Side-chain changes in a minibinder against a 2Fe-2S ferredoxin

The starting design was a 67-residue minibinder that laid two helices against a 2Fe-2S ferredoxin from Pseudomonadota. All structures were computed, and every effect on binding reflects how a predictive model rated the interface, not a measurement.

Target: MVKITFVQPDGSQQVVDATPGMTVMEAAKANLVPGIEAECGGACACATCHVYVDPEWREKTGEPSEMEEDMLDFAFDVREESRLSCQIKVTEELDGLVVRVPEKQF

Starting design: NRRRREVFQIYRRFFEKKKDKKMERARRRFRNGELSEEELYEEEEKIDDMVVANLIAVAKFIKRNFD

Modelled complex:
């Protein structure tokens, strides 16, 4: 099991268990993490799974693909650390990952 | 429902602005020789598809969360 911490805009935290092979979005939905709507179901088909992940995790998460970067343009409040959580596959290397939930997906 | 339509229109305008910027970039790249005519058409289609997908997602979100 991999532990992922979701940090809400108010600073509150929720630590969830994730199974390697699922996405960060799927872990958030399974644990009812507020603020990750994922209306399109995770195929990088929309920007509703927007989260912030510190760039220090990039070696382990990988870089956003061109498709992810293009879709991120449709997200609100995009920053350097923006990712689409449906595009981050959970691996053992991501144990301890911290994900910040944007104040608004829309 | 008036509130749902108002909220949807706000998001539609937001996505249309993003679409316009991406379309302008693609068309500039075509004019500069960086994209072939076929690549431009493919890029424009991808941009349109992204807009539609996000509008559908917003519509579902609004239906679920607004009266």
């Amino acid at each position: 099991m991999v532990k992922i911490t979701f940090v809400q805009p108010d600073g509150s935290q929720q630590v969830v268990d994730a199974t390697p092979g699922m996405t960060v979005m799927e872990a958030a939905k399974a644990n009812l993490v507020p603020g990750i709507e994922a209306e399109c179901g995770g195929a990088c088909a929309c920007a509703t799974c927007h989260v912030y992940v510190d760039p220090e995790w990039r070696e382990k998460t990988g870089e956003p693909s061109e498709m992810e970067e293009d879709m991120l343009d449709f997200a609100f409040d995009v920053r350097e650390e923006s990712r689409l959580s449906c595009q981050i596959k959970v691996t053992e290397e991501l144990d301890g990952l911290v994900v910040r939930v944007p104040e608004k997906q829309f | 429902n008036r509130r749902r339509r108002e909220v949807f229109q706000i998001y539609r305008r937001f996505f249309e602005k993003k679409k316009d910027k991406k379309m302008e970039r693609a068309r500039r790249r075509f004019r500069n020789g960086e994209l072939s005519e076929e690549e431009l058409y493919e890029e424009e289609e991808k941009i349109d598809d992204m807009v539609v997908a996000n509008l559908i997602a917003v519509a579902k979100f609004i239906k679920r969360n607004f009266d």

The binder's F15, K18, K22, M50 and V51 surrounded target F74, while its Y11, V58 and F61 met target F106. Binder F14 rested on target F76, and binder N54 hydrogen-bonded to the backbone of target A47. Salt bridges joined binder K22 to target D70 and D73, and binder R64 to target E39. Each variant was made from the template, the best design so far, and compared with it. All changes were to the binder.

The first variant, F14→M, F15→V, K18→V and M50→L, underperformed in silico and could not be placed confidently on the target. The original residues had covered target F76, F74 and the neighboring helix. Losing aromatic rings and reach probably weakened that cover.

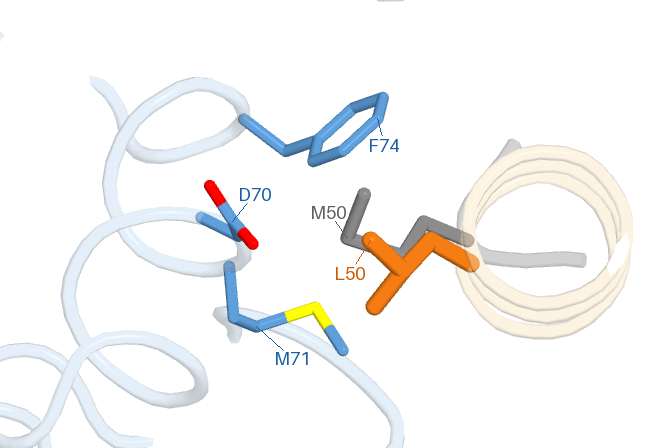
M50→L beside target D70, M71 and F74, with the old side chain gray, the new one orange and target residues blue. Here and below, any dashes link polar atoms that lie close in one sampled model; only those that persist from model to model count as bonds in the text.

Combining F15→E, K19→R, V58→S and F61→Y gave a predicted loss, again without a reliable pose. Binder F15 and V58 had lain against target F74 and F106, and charged or polar replacements plausibly suited those rings poorly.

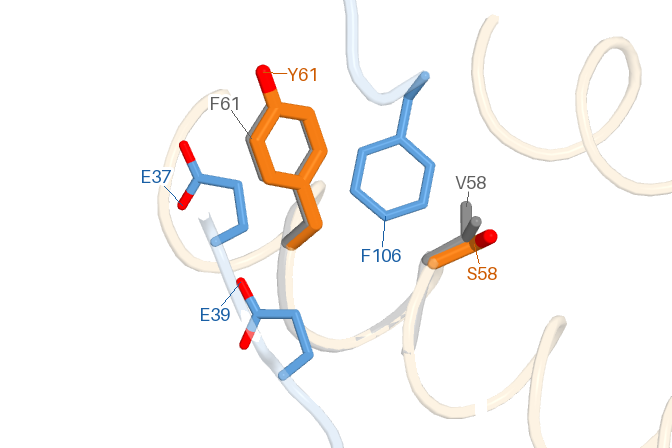
F61→Y and V58→S near target E37, E39 and F106, with the variant overlaid on the template's pose.

With F15→Y, D48→E, K60→R and F61→H, the design outperformed in silico and became the template. Binder Y15 kept a ring on target F74, and H61 stayed on target F106 while ceasing to pack against E37. Binder K60 had only grazed target E39, whereas R60 hydrogen-bonded to its backbone, a possible source of the gain. Position 48 made no steady contact.

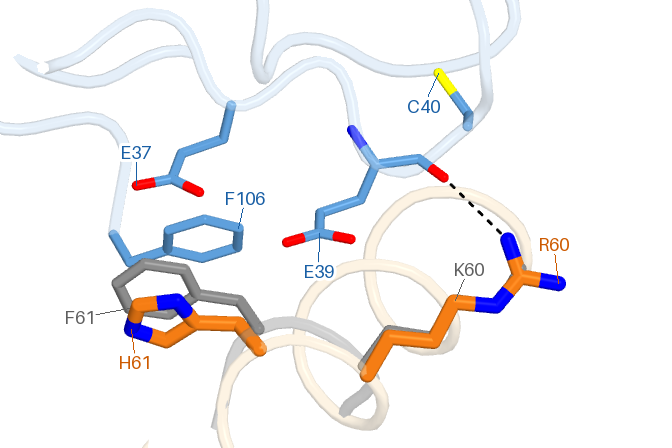
F61→H and K60→R with target E37, E39, C40 and F106.

A large predicted loss followed A53→E, R60→E, H61→N and R64→H, and no dependable pose emerged. In the template, binder R60 had bonded to target E39, R64 had paired with target E37 and E39, and H61 had touched target F106. Replacing arginines and adding glutamates probably disfavored this acidic loop.

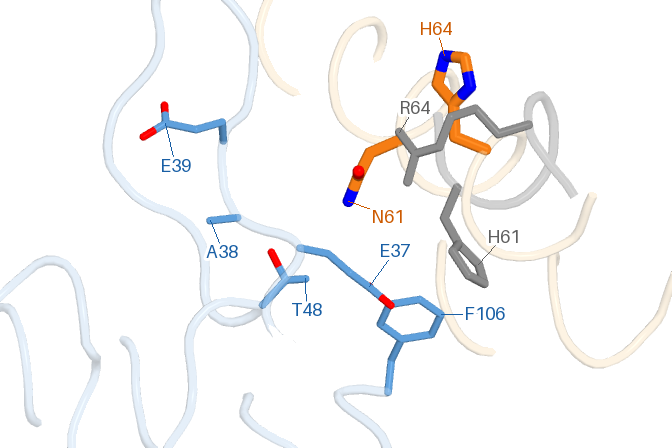
H61→N and R64→H with target E37, A38, E39, T48 and F106.

The variant carrying Y15→N, K46→F, I47→M and R60→H also underperformed badly in silico, leaving its placement uncertain. It gave up the ring against target F74, binder K46's salt bridge to target D70 and the arginine bonded to target E39. Any of these could have mattered.

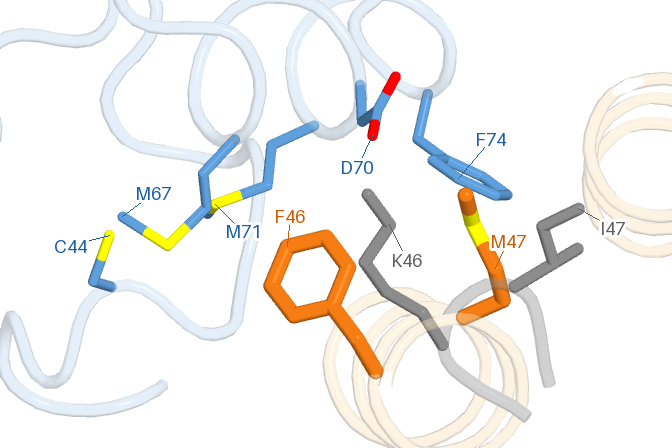
K46→F and I47→M near target C44, M67, D70, M71 and F74.

K22→R, A53→V and R60→Y produced a predicted loss. Binder R22 reproduced the lysine's contacts and V53 packed against target C44 and C46, but Y60 only rested on target E39. Binder Y11 also lost its contact with target F76 and its bond to the F106 backbone, and R64 lost its bridge to target E37. The added packing apparently did not compensate.

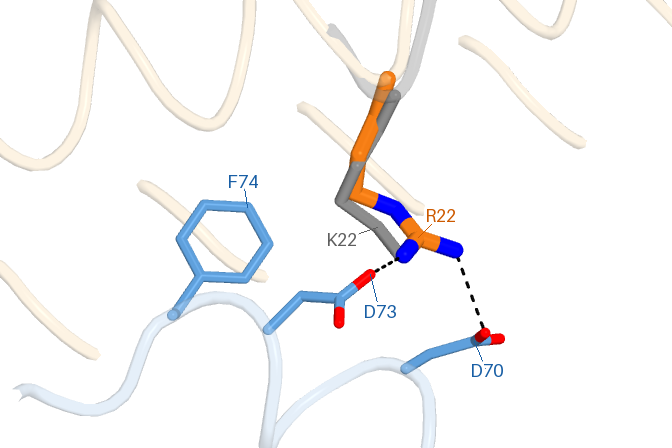
K22→R with target D70, D73 and F74.

For Y11→I, Y15→F, K46→G and M50→V, the predicted loss was large and the pose unresolved. Binder Y11 had spanned target F76 and F106, M50 had reached target D70, M71 and F74, and K46 had paired with D70. Shorter side chains probably could not cover these distances, and glycine may have loosened the helix.

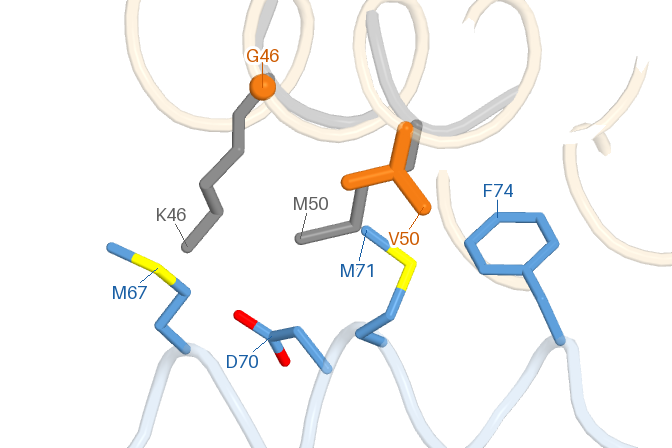
M50→V and K46→G near target M67, D70, M71 and F74, with the variant superimposed on the template's pose.

The set F14→H, K21→E, E43→S and V58→A brought a predicted gain and was carried forward. Binder H14 retained the packing on target F76 and added a hydrogen bond to the F74 backbone, which phenylalanine's side chain cannot make. S43 removed a negative charge near target D70, A58 still touched target F106, and position 21 stayed off the interface. Binder Y15 now reached target F76 and R25 paired with target D73, although Y11 lost its F76 contact and its F106 backbone bond. Better polar matching may explain the gain, but no change was tested alone.

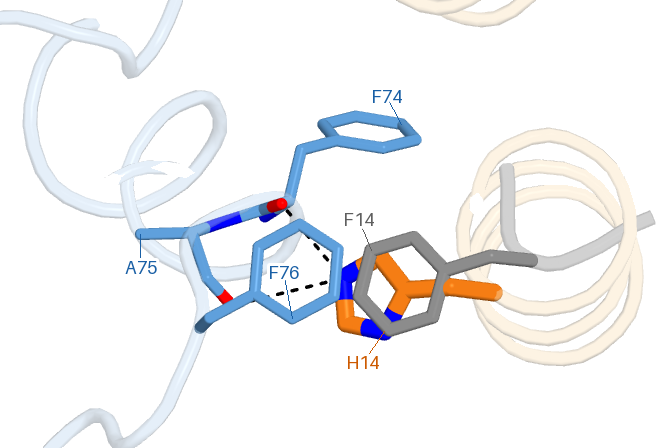
F14→H with target F74, A75 and F76.

The next variant, N1→S, K19→L and V51→A, outperformed in silico and replaced the template. Binder A51 packed on target F74 as valine had, position 19 still only brushed that ring, and position 1 had no steady partner. Binder H61 lost a hydrogen bond to target E37. The contacts did not explain the gain.

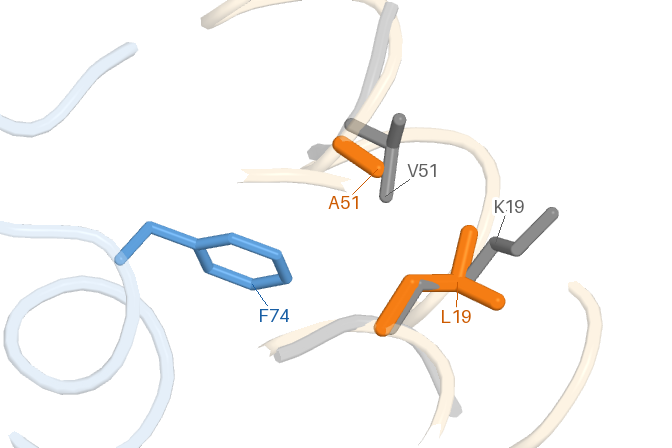
V51→A and K19→L beside target F74.

Introducing L19→F, K22→H, A57→S and R60→E led to a predicted loss. Binder H22 offered a hydrogen bond to target D73 in place of lysine's salt bridges to D70 and D73, and S57 lost alanine's contact with target C46. Positions 19 and 60 remained marginal. Binder K18 took over R25's bridge to D73, but E21 now lay near that same acid. Poorer charge pairing was a likely contributor.

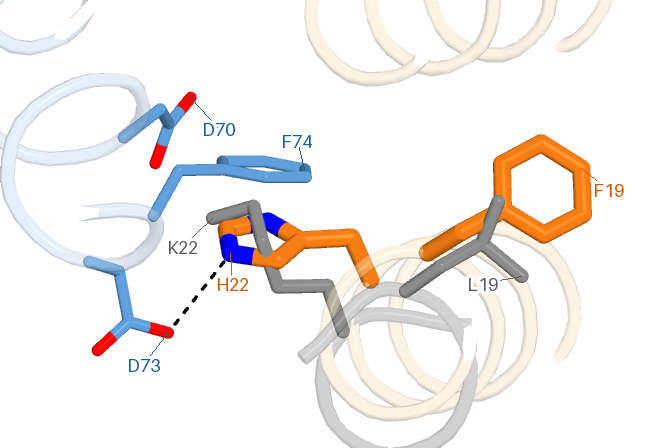
K22→H and L19→F with target D70, D73 and F74.

I10→E, E38→Y, I62→V and F66→Y together outperformed in silico, giving a new template. None of these positions touched the target steadily before or after, and binder A57 lost its packing on target C46. An effect on the binder's own fold was possible, but the contacts offered no explanation.

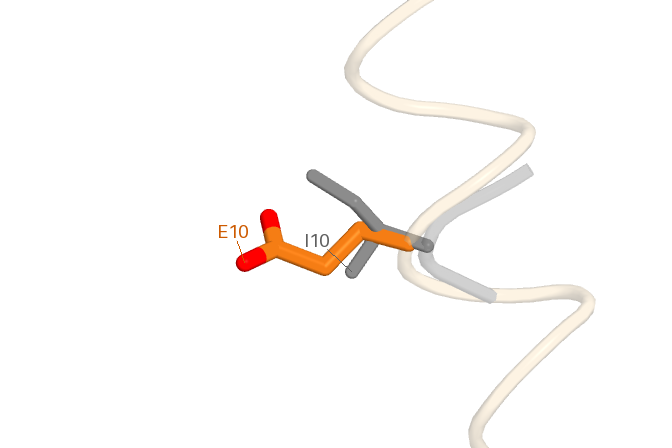
I10→E, with no target residue close enough to be drawn.

The changes H14→I, L19→F, K46→R and A57→Q caused a large predicted loss, with no trustworthy pose. Isoleucine could not supply binder H14's hydrogen bonds, which by then reached the backbones of target F74 and A75. Glutamine may also have crowded the space where A57 met target E39 and F106. Positions 19 and 46 had been peripheral in this template.

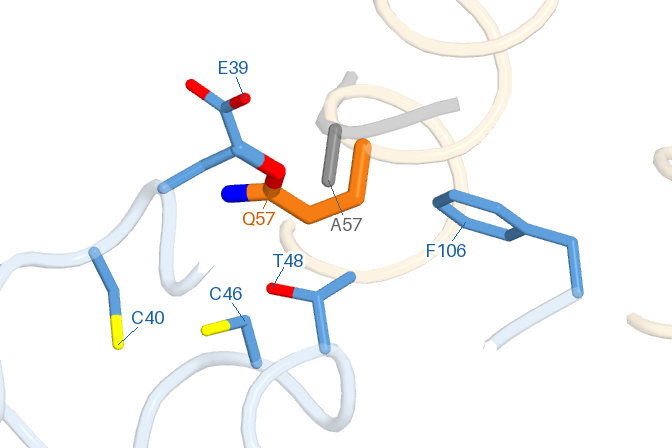
A57→Q near target E39, C40, C46, T48 and F106.

A variant with F30→Y, N32→R and E37→S was about level in silico, and the template was kept. None of these binder positions engaged the target with either side chain.

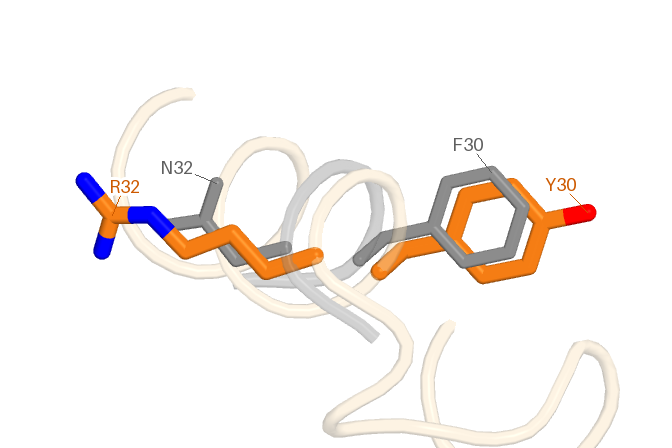
F30→Y and N32→R, with no target residue within drawing range.

With A53→I, N54→Q, A58→V and R64→Q, the design underperformed by a wide margin in silico. Binder I53 pressed on target A45 and C46, Q54 kept the A47 backbone bond while reaching target M71 and F74, and V58 stayed on target F106. Binder Y11 regained its F106 backbone bond. However, Q64 gave up the salt bridge to target E39, H14 lost its bond to target A75, and Y15 left target F76. Extra bulk on the second helix may have displaced the first.

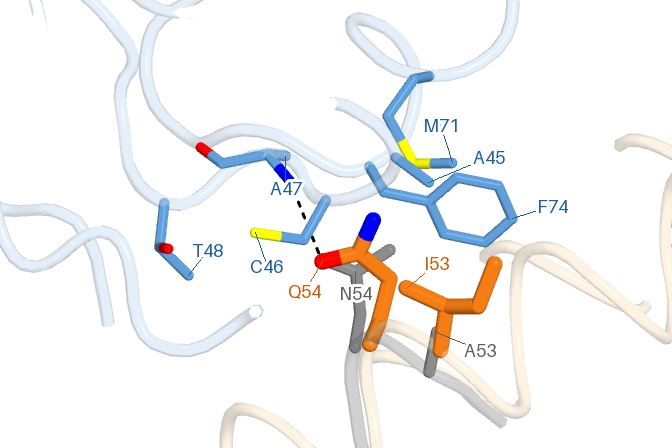
N54→Q and A53→I with target A45, C46, A47, T48, M71 and F74.

A large predicted loss accompanied I47→Y, N54→F, A57→E and A58→N. Binder Y47 reached target D70 and N58 remained on target F106. F54 packed more widely but forfeited the A47 backbone bond, while E57 lost F106 and brought an acid near target E39. Although binder Y11 gained target F76, H14 and Y15 again lost target A75 and F76, respectively, and K18 left target D73. Broader packing seemingly could not replace a close polar fit.

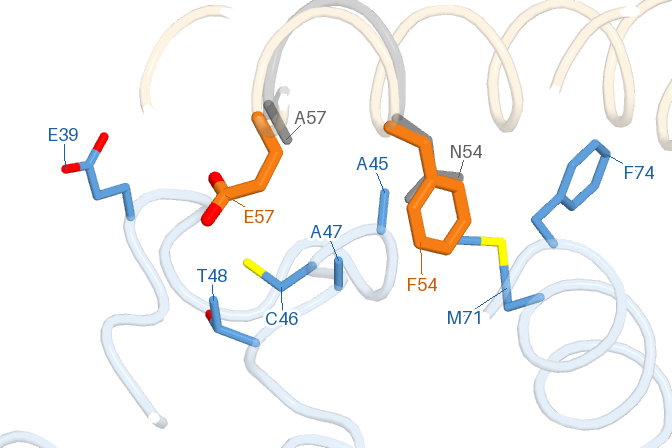
N54→F and A57→E with target E39, A45, C46, A47, T48, M71 and F74.

The combination L19→M, A53→G and N54→D underperformed heavily in silico and yielded no credible pose. Positions 19 and 53 had made only glancing contacts. Aspartate lacks the amide donor that binder N54 probably used at the target A47 backbone, and glycine may have destabilized the helix.

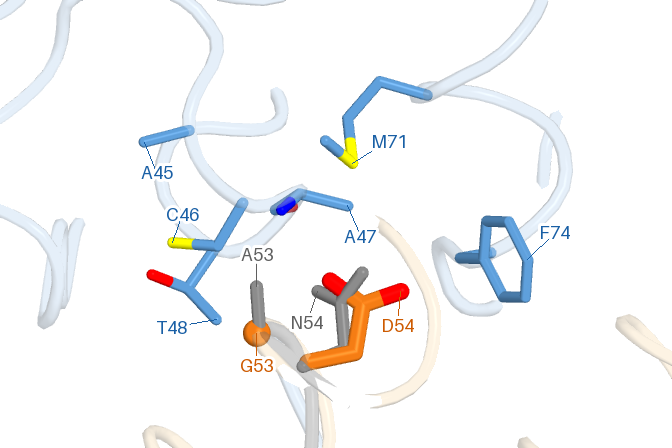
N54→D and A53→G near target A45, C46, A47, T48, M71 and F74, with the variant laid over the template's pose.

The best design was the template completed by I10→E, E38→Y, I62→V and F66→Y. It had a confidently modelled interface and a large predicted gain over the start.

Final design: SRRRREVFQEYRRHYEKKLDEKMERARRRFRNGELSEYELYESEEKIEDMAVANLIAAARHVKRNYD

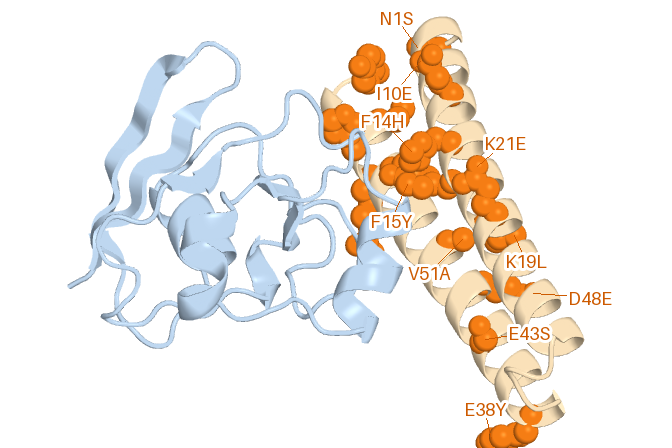
The final complex, with the target pale blue, the binder pale orange and side chains that differ from the start as orange spheres.

Because changes came in groups, preferences at single positions remain inferences. The predictions favored enclosing target F74 and F76 with an aromatic residue at binder position 15, methionine at 50 and a hydrogen-bonding histidine at 14. At target F106 they favored binder Y11 and H61, with alanines at 57 and 58. They also favored alanine at binder positions 51 and 53, and asparagine at 54 for the target A47 backbone. The acidic surroundings were best matched by binder K18, K22 and R25 near target D70 and D73, and R60 and R64 near target E39. On this evidence, designs should avoid acids facing those patches, glycine in the second helix, loss of the rings at 11 and 15, and bulky side chains at 53, 54 and 57, even where they add contacts.